# Mutating a minibinder against a DUF3846 protein

The target was a DUF3846 domain-containing protein from Eubacteriales.

Target sequence: MSENEIRVLYVQPGKYPEERTIPNTLRALQELVGGDIECCRPWRDSVCVICNDSGKIDGLPPNRLYGHTDFLAGSFVVCGNGGEDFISLTDRQVFLYERLYHNPVVFLPTPHGLLPMKCTPEQYEQFQRDGNKLKIKPIDHGER

Starting binder: MEELYELLEEFQEEMDEIEERLEEAYEEGADDEELEELLDEYENRFDKNWNEFMKLINQILKEA

Here is the predicted structure of the unmutated complex.
């Protein structure tokens, strides 16, 4: 029996993941990702990573890594995979995937492609403002 | 430019290694304390690499 609402992680470019409870409907998922959805399964665990199916073509910003050399474009949702239905993440899944996706990623263009570099939201925003000039201050003293 | 590429490649490899260790520990049923230790190692390494990256970038801009 499908759930009316599901507990998910919502992951936006430049931000830490957010735990949310959303309606278990196509419309709710489409609103979060900003378009038609695509379901990816990058992990061996029983979760779905739901993203915008045209996000790269539409120029949505790179968000997090997908595998070792690719990226998820735009905001995405992590939920449980119930087979025929999406289901809530368990507490253990929320803990794991929040940590795996915790840090925002800056993708640096190079002659060999985009290189990912994990950062804080503050560093992400600084890079977006100053990236073309590369005047981003170093992280001092490991403050958290 | 080649130094920047090498730094970022080494950073990516190190972070991938730590993430793999985290996923393996999770699959083996590691408790939250074990996972937290790996996450602390990840955070410390990530901060160190960001500082090294920023130093290199600032040197490159200074030469321009």
């Amino acid at each position: 029996m499908s759930e009316n609402e599901i507990r998910v992680l919502y992951v936006q470019p430049g931000k830490y993941p957010e735990e949310r409870t959303i309606p278990n409907t196509l419309r709710a998922l489409q609103e979060l990702v900003g378009g038609d959805i695509e379901c990816c399964r990058p992990w061996r665990d029983s979760v779905c990573v739901i993203c915008n199916d045209s996000g790269k073509i539409d120029g949505l910003p790179p968000n997090r890594l997908y595998g070792h050399t690719d990226f998820l474009a735009g905001s995405f949702v992590v939920c449980g995979n119930g087979g025929e239905d999406f289901i809530s993440l368990t507490d253990r899944q929320v803990f794991l995937y929040e940590r795996l996706y915790h840090n925002p990623v800056v993708f640096l263009p190079t002659p060999h492609g985009l290189l990912p570099m994990k950062c804080t939201p503050e560093q992400y925003e600084q890079f977006q403002r100053d990236g073309n000039k590369l005047k981003i201050k170093p992280i001092d003293h490991g403050e958290r | 430019m080649e130094e920047l590429y090498e730094l970022l490649e080494e950073f990516q490899e190190e972070m991938d290694e730590i993430e793999e260790r985290l996923e393996e520990a999770y699959e083996e049923g590691a408790d939250d304390e074990e996972l937290e230790e790996l996450l602390d190692e990840y955070e410390n390494r990530f901060d160190k690499n960001w500082n090294e990256f920023m130093k290199l970038i600032n040197q490159i801009l200074k030469e321009a």

All structures and binding outcomes here were predicted, not measured.

## Trial 1: F46Q and A64Q

Binder Phe46, in helix 2, lay against target Asn103, Lys118 and Cys119, while the binder's terminal Ala64 had no stable partner. Computed binding went up, and this design became the template, the running best on which trials were built. Gln46 still touched target Asn103 and Lys118, and Gln64 stayed free. An amide may have suited those polar neighbours better than a ring, though neither mutation was tested alone.

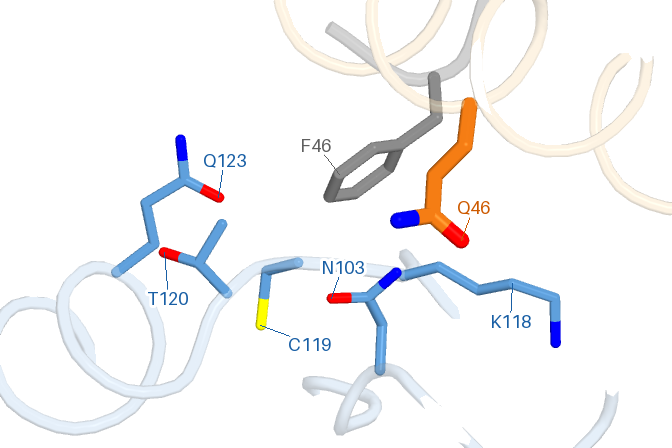
F46Q, with the old side chain gray, the new one orange, and target residues including Asn103, Lys118 and Cys119 blue. Each close-up shows one of several predicted models, with close polar atoms joined by dashes; the discussion ignores those that don't recur across predictions.

## Trial 2: E43R and Q64H

Binder Glu43, in helix 2, formed a salt bridge with target Arg99, and binder Gln64 made no lasting contact. The mutations lowered computed binding and were dropped. His64 found no partner, while Arg43 put a positive charge beside target Arg99, probably turning attraction into repulsion.

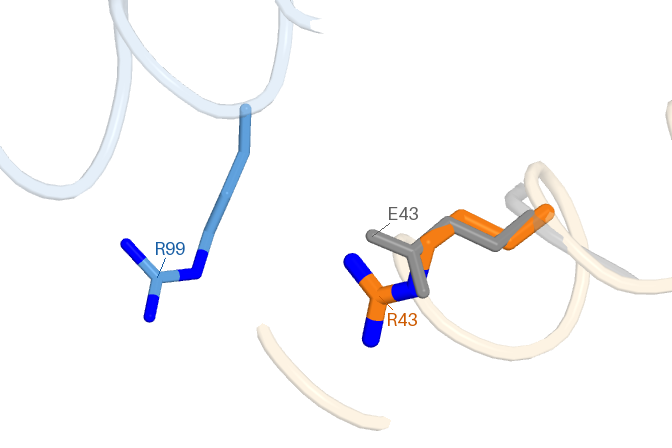
E43R beside target Arg99.

## Trial 3: D16N and F53E

Binder Asp16, in helix 1, hydrogen-bonded to target His68, and Phe53, in helix 2, rested on target Met117. Computed binding fell, so the template stood. Both replacements kept those partners, but binder Phe11 lost target Met117. Placing a carboxylate against a nonpolar methionine was a likely cost.

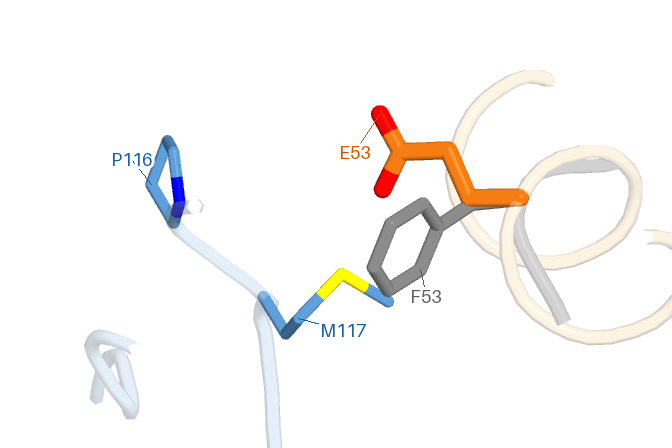
F53E near target Pro116 and Met117, with the old binder laid onto the new pose.

## Trial 4: F11D, Q46D and I57Y

Binder Phe11, in helix 1, touched target Met117. In helix 2, Gln46 met target Asn103 and Lys118, and Ile57 met target Leu134. Computed binding was about level, and the template was retained. Neither aspartate held a contact, but in a shifted pose Tyr57 reached target Leu108, Pro109 and Phe127. Gains and losses may have cancelled.

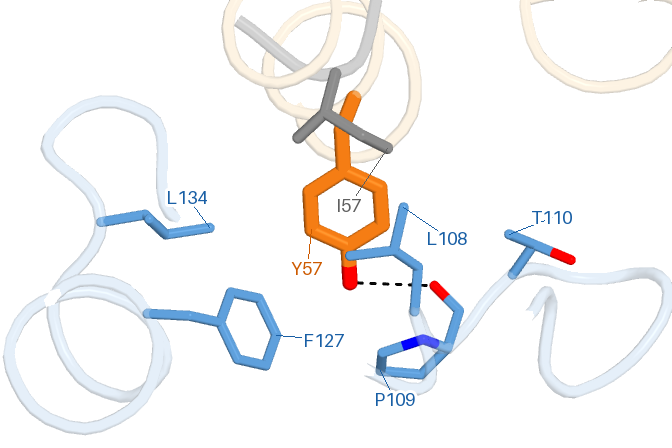
I57Y near target Leu108, Pro109 and Phe127, with the old binder laid onto the new pose.

## Trial 5: D32R and L39F

In binder helix 2, Asp32 made a salt bridge with target Arg92, and Leu39 lay against target Phe95 and Arg99. Computed binding rose sharply, and both mutations entered the template. Arg32 now touched target Phe95, Phe39 met target Arg99 and His102, and binder Tyr42 and Gln46 gained hydrogen bonds to target Lys118. Each mutation paired an arginine with an aromatic ring, which plausibly outweighed the lost salt bridge.

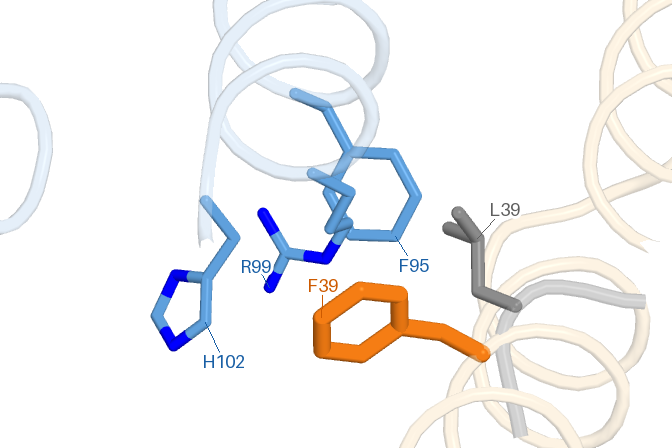
L39F among target Phe95, Arg99 and His102.

## Trial 6: D16Y and F39N

Binder Asp16 hydrogen-bonded to target His68, while binder Phe39 covered target Arg99 and His102. Computed binding went down, and neither mutation was kept. Tyr16 touched target His68 without the hydrogen bond, and the smaller Asn39 reached only target Arg99. Either loss could explain the decline.

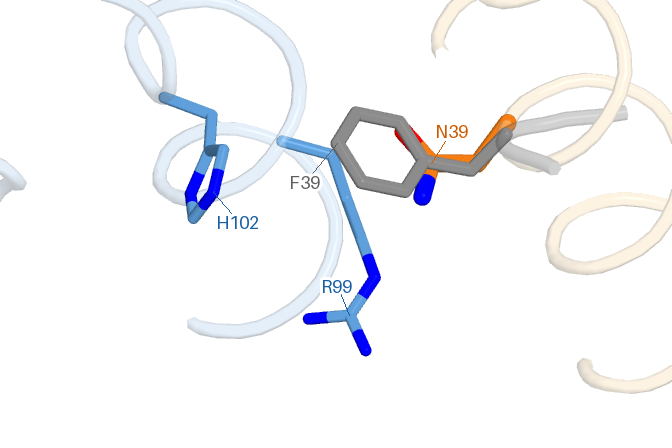
F39N beside target Arg99 and His102.

## Trial 7: E36Q and I57Y

Binder Glu36, in helix 2, touched target Phe95 and formed a salt bridge with target Arg99; binder Ile57 rested on target Leu134. This pair raised computed binding and joined the template. Gln36 held target Arg99 through a hydrogen bond. Tyr57 lay against target Phe127 and Leu134 and hydrogen-bonded to target Asn132 and the Lys133 backbone. Tyrosine's ring and hydroxyl seemed suited to this partly polar site, although Gln36 may also have contributed.

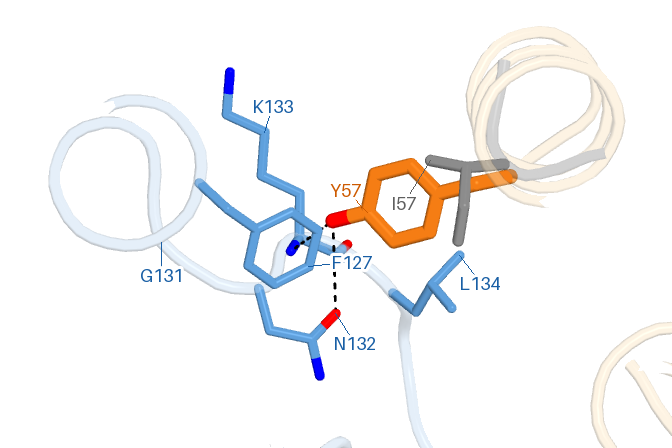
I57Y among target Phe127, Asn132, Lys133 and Leu134.

## Trial 8: E23R and L61M

Binder Glu23, in helix 1, touched target Trp43, and Leu61, late in helix 2, touched target Lys133 and Leu134. A drop in computed binding left the template unchanged. Arg23 added contact with target Leu100, but Met61 disengaged. Binder Tyr57 also lost its bond to target Asn132, and binder Ile60 left target Leu134, suggesting that this end of the helix had loosened.

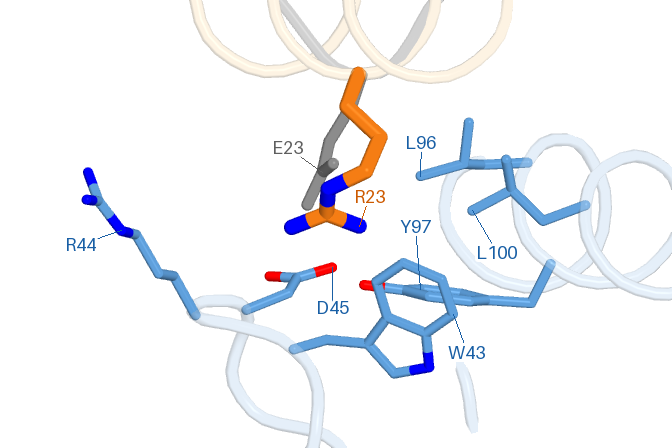
E23R near target Trp43, Arg44 and Leu100.

## Trial 9: Y5Q and F53W

Binder Tyr5, early in helix 1, spanned target Thr110, Pro111, His112 and Leu115; binder Phe53 met target Met117 and Phe127. Computed binding fell steeply, and the pair was discarded. Gln5 retained only target His112, Trp53 sat on target Leu115 and Met117, and the pose shifted, separating binder Leu8 and Phe11 from target Met117. Removing one ring, enlarging the other, or both may have disrupted this nonpolar cluster.

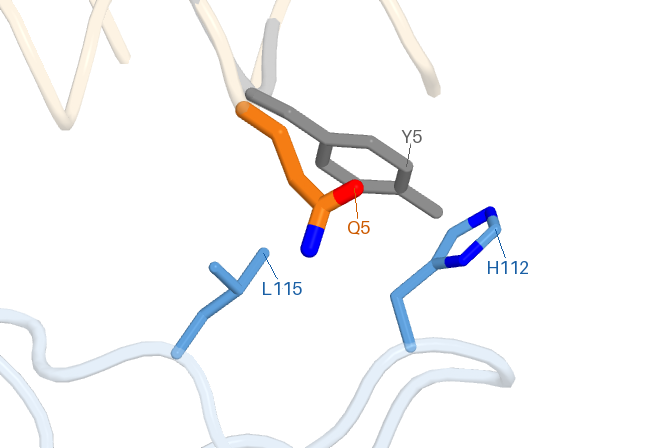
Y5Q near target His112 and Leu115, with the old binder laid onto the new pose.

## Trial 10: L8I, E23L and L61V

Binder Leu8, in helix 1, contacted target Leu108, Leu115 and Met117. Binder Glu23 met target Trp43, and binder Leu61 met target Lys133 and Leu134. Computed binding climbed, and the template took all three mutations. Ile8 lay along target Leu115, Pro116 and Met117, Leu23 touched target Trp43 and Leu100, and Val61 kept only target Lys133. Binder Met54 also gained target Phe127. Replacing a charge with leucine beside two hydrophobic residues plausibly helped, but its share was not isolated.

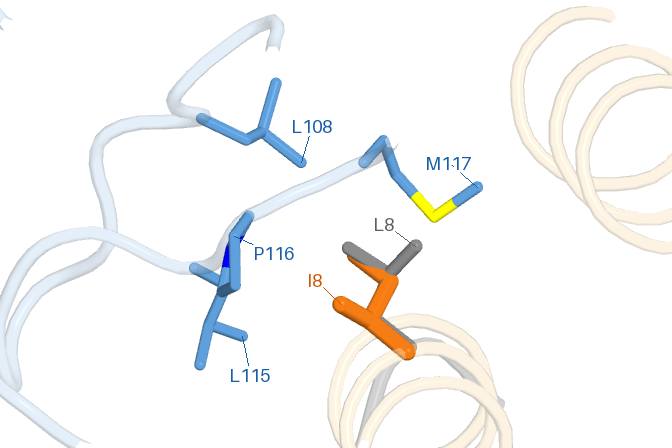
L8I among target Leu108, Leu115, Pro116 and Met117.

## Trial 11: L4A, E19L and Y57W

In binder helix 1, Leu4 grazed target Leu108 and Leu134, and Glu19 touched target Leu100. Binder Tyr57 engaged target Phe127 and the loop from Asn132 to Leu134. The result was a large fall in computed binding, so the template stayed. Ala4 lost contact, Leu19 only brushed its partner, and in a shifted pose Trp57 moved to target Ile136. Losing tyrosine's packing and hydrogen bonds probably contributed.

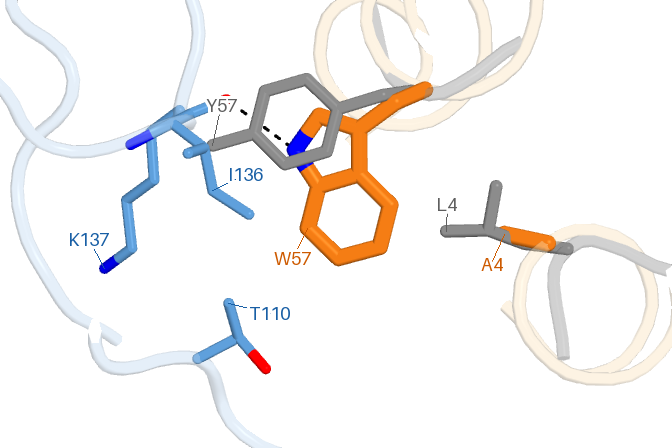
Y57W and L4A with target Thr110, Ile136 and Lys137, the old binder laid onto the new pose.

## Trial 12: Y5I and Q12T

Binder Tyr5 touched target Thr110, Pro111 and Leu115. Further along helix 1, Gln12 met target Pro116 and hydrogen-bonded to the target His68 backbone. Computed binding hardly moved, and neither mutation was adopted. Ile5 contacted target Thr110, His112 and Leu115, while Thr12 lost the hydrogen bond. A regained salt bridge between binder Glu19 and target Lys118 may have compensated.

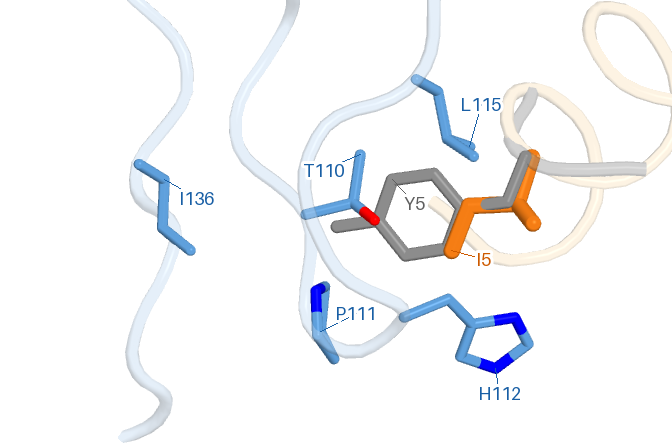
Y5I near target Thr110, Pro111, His112 and Leu115.

## Trial 13: Q12T, E43Q and Q46N

Binder Gln12 engaged target His68 and Pro116, binder Glu43 hydrogen-bonded to target Asn103, and binder Gln46 touched target Lys118 and Cys119. With computed binding about the same, the template remained. Thr12 only grazed target Pro116, but Gln43 preserved its hydrogen bond and Asn46 bonded to the target Lys118 backbone. The two conservative changes in helix 2 apparently did much the same job as the originals.

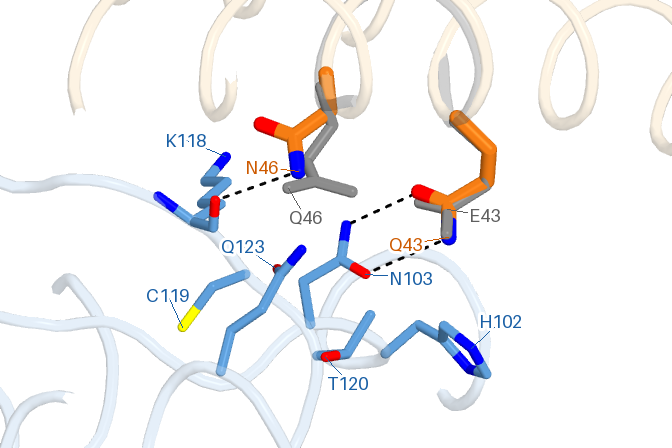
Q46N and E43Q near target Asn103, Lys118 and Cys119.

## Trial 14: E27Y and Q46N

Binder Glu27, in helix 1, formed a salt bridge with target Arg44, and binder Gln46 lay against target Lys118 and Cys119. Computed binding held roughly steady, and the template did not change. Tyr27 leaned on target Arg44, and Asn46 again bonded to the target Lys118 backbone. Ring packing may have substituted for the charge pair.

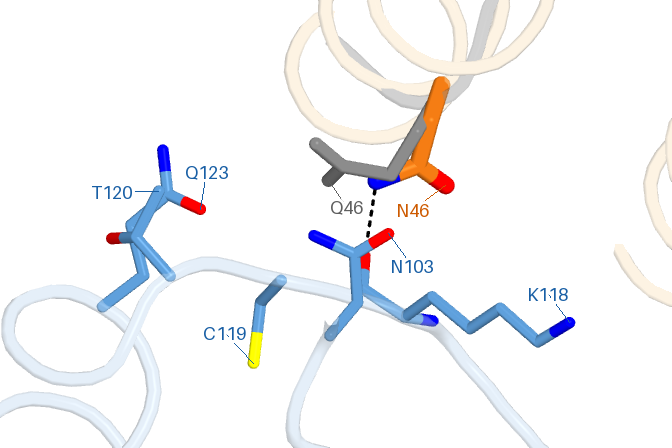
Q46N near target Asn103, Lys118 and Cys119.

## Trial 15: A25V, F39L and F53Q

Binder Ala25, in helix 1, brushed target Arg92. Binder Phe39 met target Arg99 and His102, and binder Phe53 met target Leu108, Met117 and Phe127. Computed binding went far down, and none of the mutations was kept. Val25 had no stable contact, Leu39 exchanged target His102 for Phe95, and Gln53 retained only target Met117. Stripping two aromatic rings from the interface was the likeliest cause.

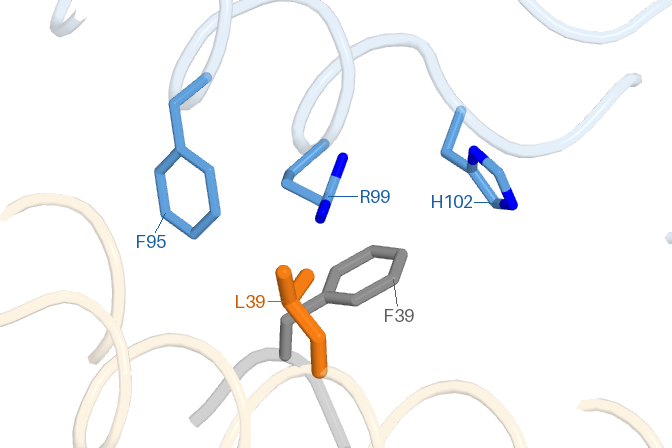
F39L among target Phe95, Arg99 and His102.

## Trial 16: I8Y and M54W

Binder Ile8 lay along target Leu115, Pro116 and Met117, and Met54, in helix 2, touched target Phe127. Computed binding declined, leaving the template in place. Tyr8 added a hydrogen bond to the target Pro116 backbone, and Trp54 moved to target Leu108 and Ile136. However, binder Phe11 lost target Met117, and binder Gln12 lost its bond to target His68. The larger side chains may have displaced their neighbours.

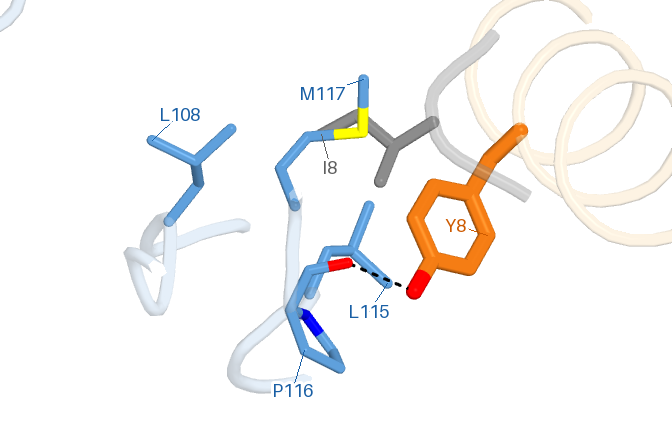
I8Y among target Leu108, Leu115, Pro116 and Met117.

## What this target wants from a binder

The best design came from trial 10, with computed binding far above the start. It carried L8I, E23L, D32R, E36Q, L39F, F46Q, I57Y, L61V and A64Q.

Final binder: MEELYELIEEFQEEMDEIEERLLEAYEEGADREELQELFDEYENRQDKNWNEFMKLYNQIVKEQ

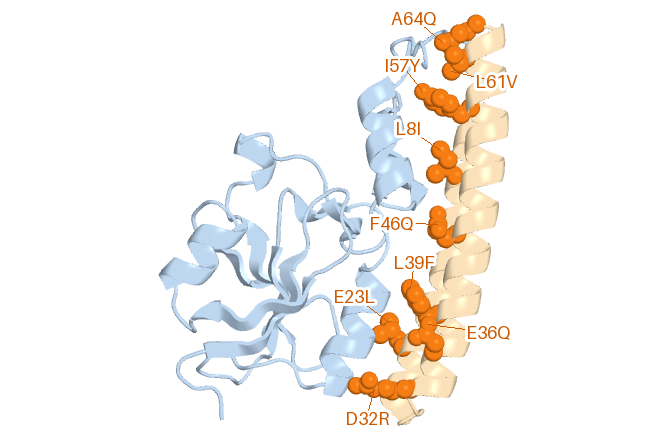
The final complex, with the target pale blue, the binder pale orange and side chains that differ from the start as orange spheres.

The predictions favored a hydrophobic cluster of binder Ile8, Phe11, Trp50 and Phe53 around target Met117, with binder Leu23 against target Trp43 and Leu100. They also favored binder Arg32 and Phe39 opposite target Phe95 and Arg99, and binder Tyr57 both packing and hydrogen-bonding at the target loop around Lys133. Polar side chains suited binder positions 36, 43 and 46, facing target Arg99, Asn103 and Lys118 respectively. Binder position 5 appeared to accept either tyrosine or isoleucine.

The predictions disfavored designs that placed a positive charge at binder position 43, replaced binder Phe39 or Phe53, put tryptophan at position 57, or enlarged positions 8 and 54 together. Because every trial combined mutations, these preferences for individual residues remain inferences.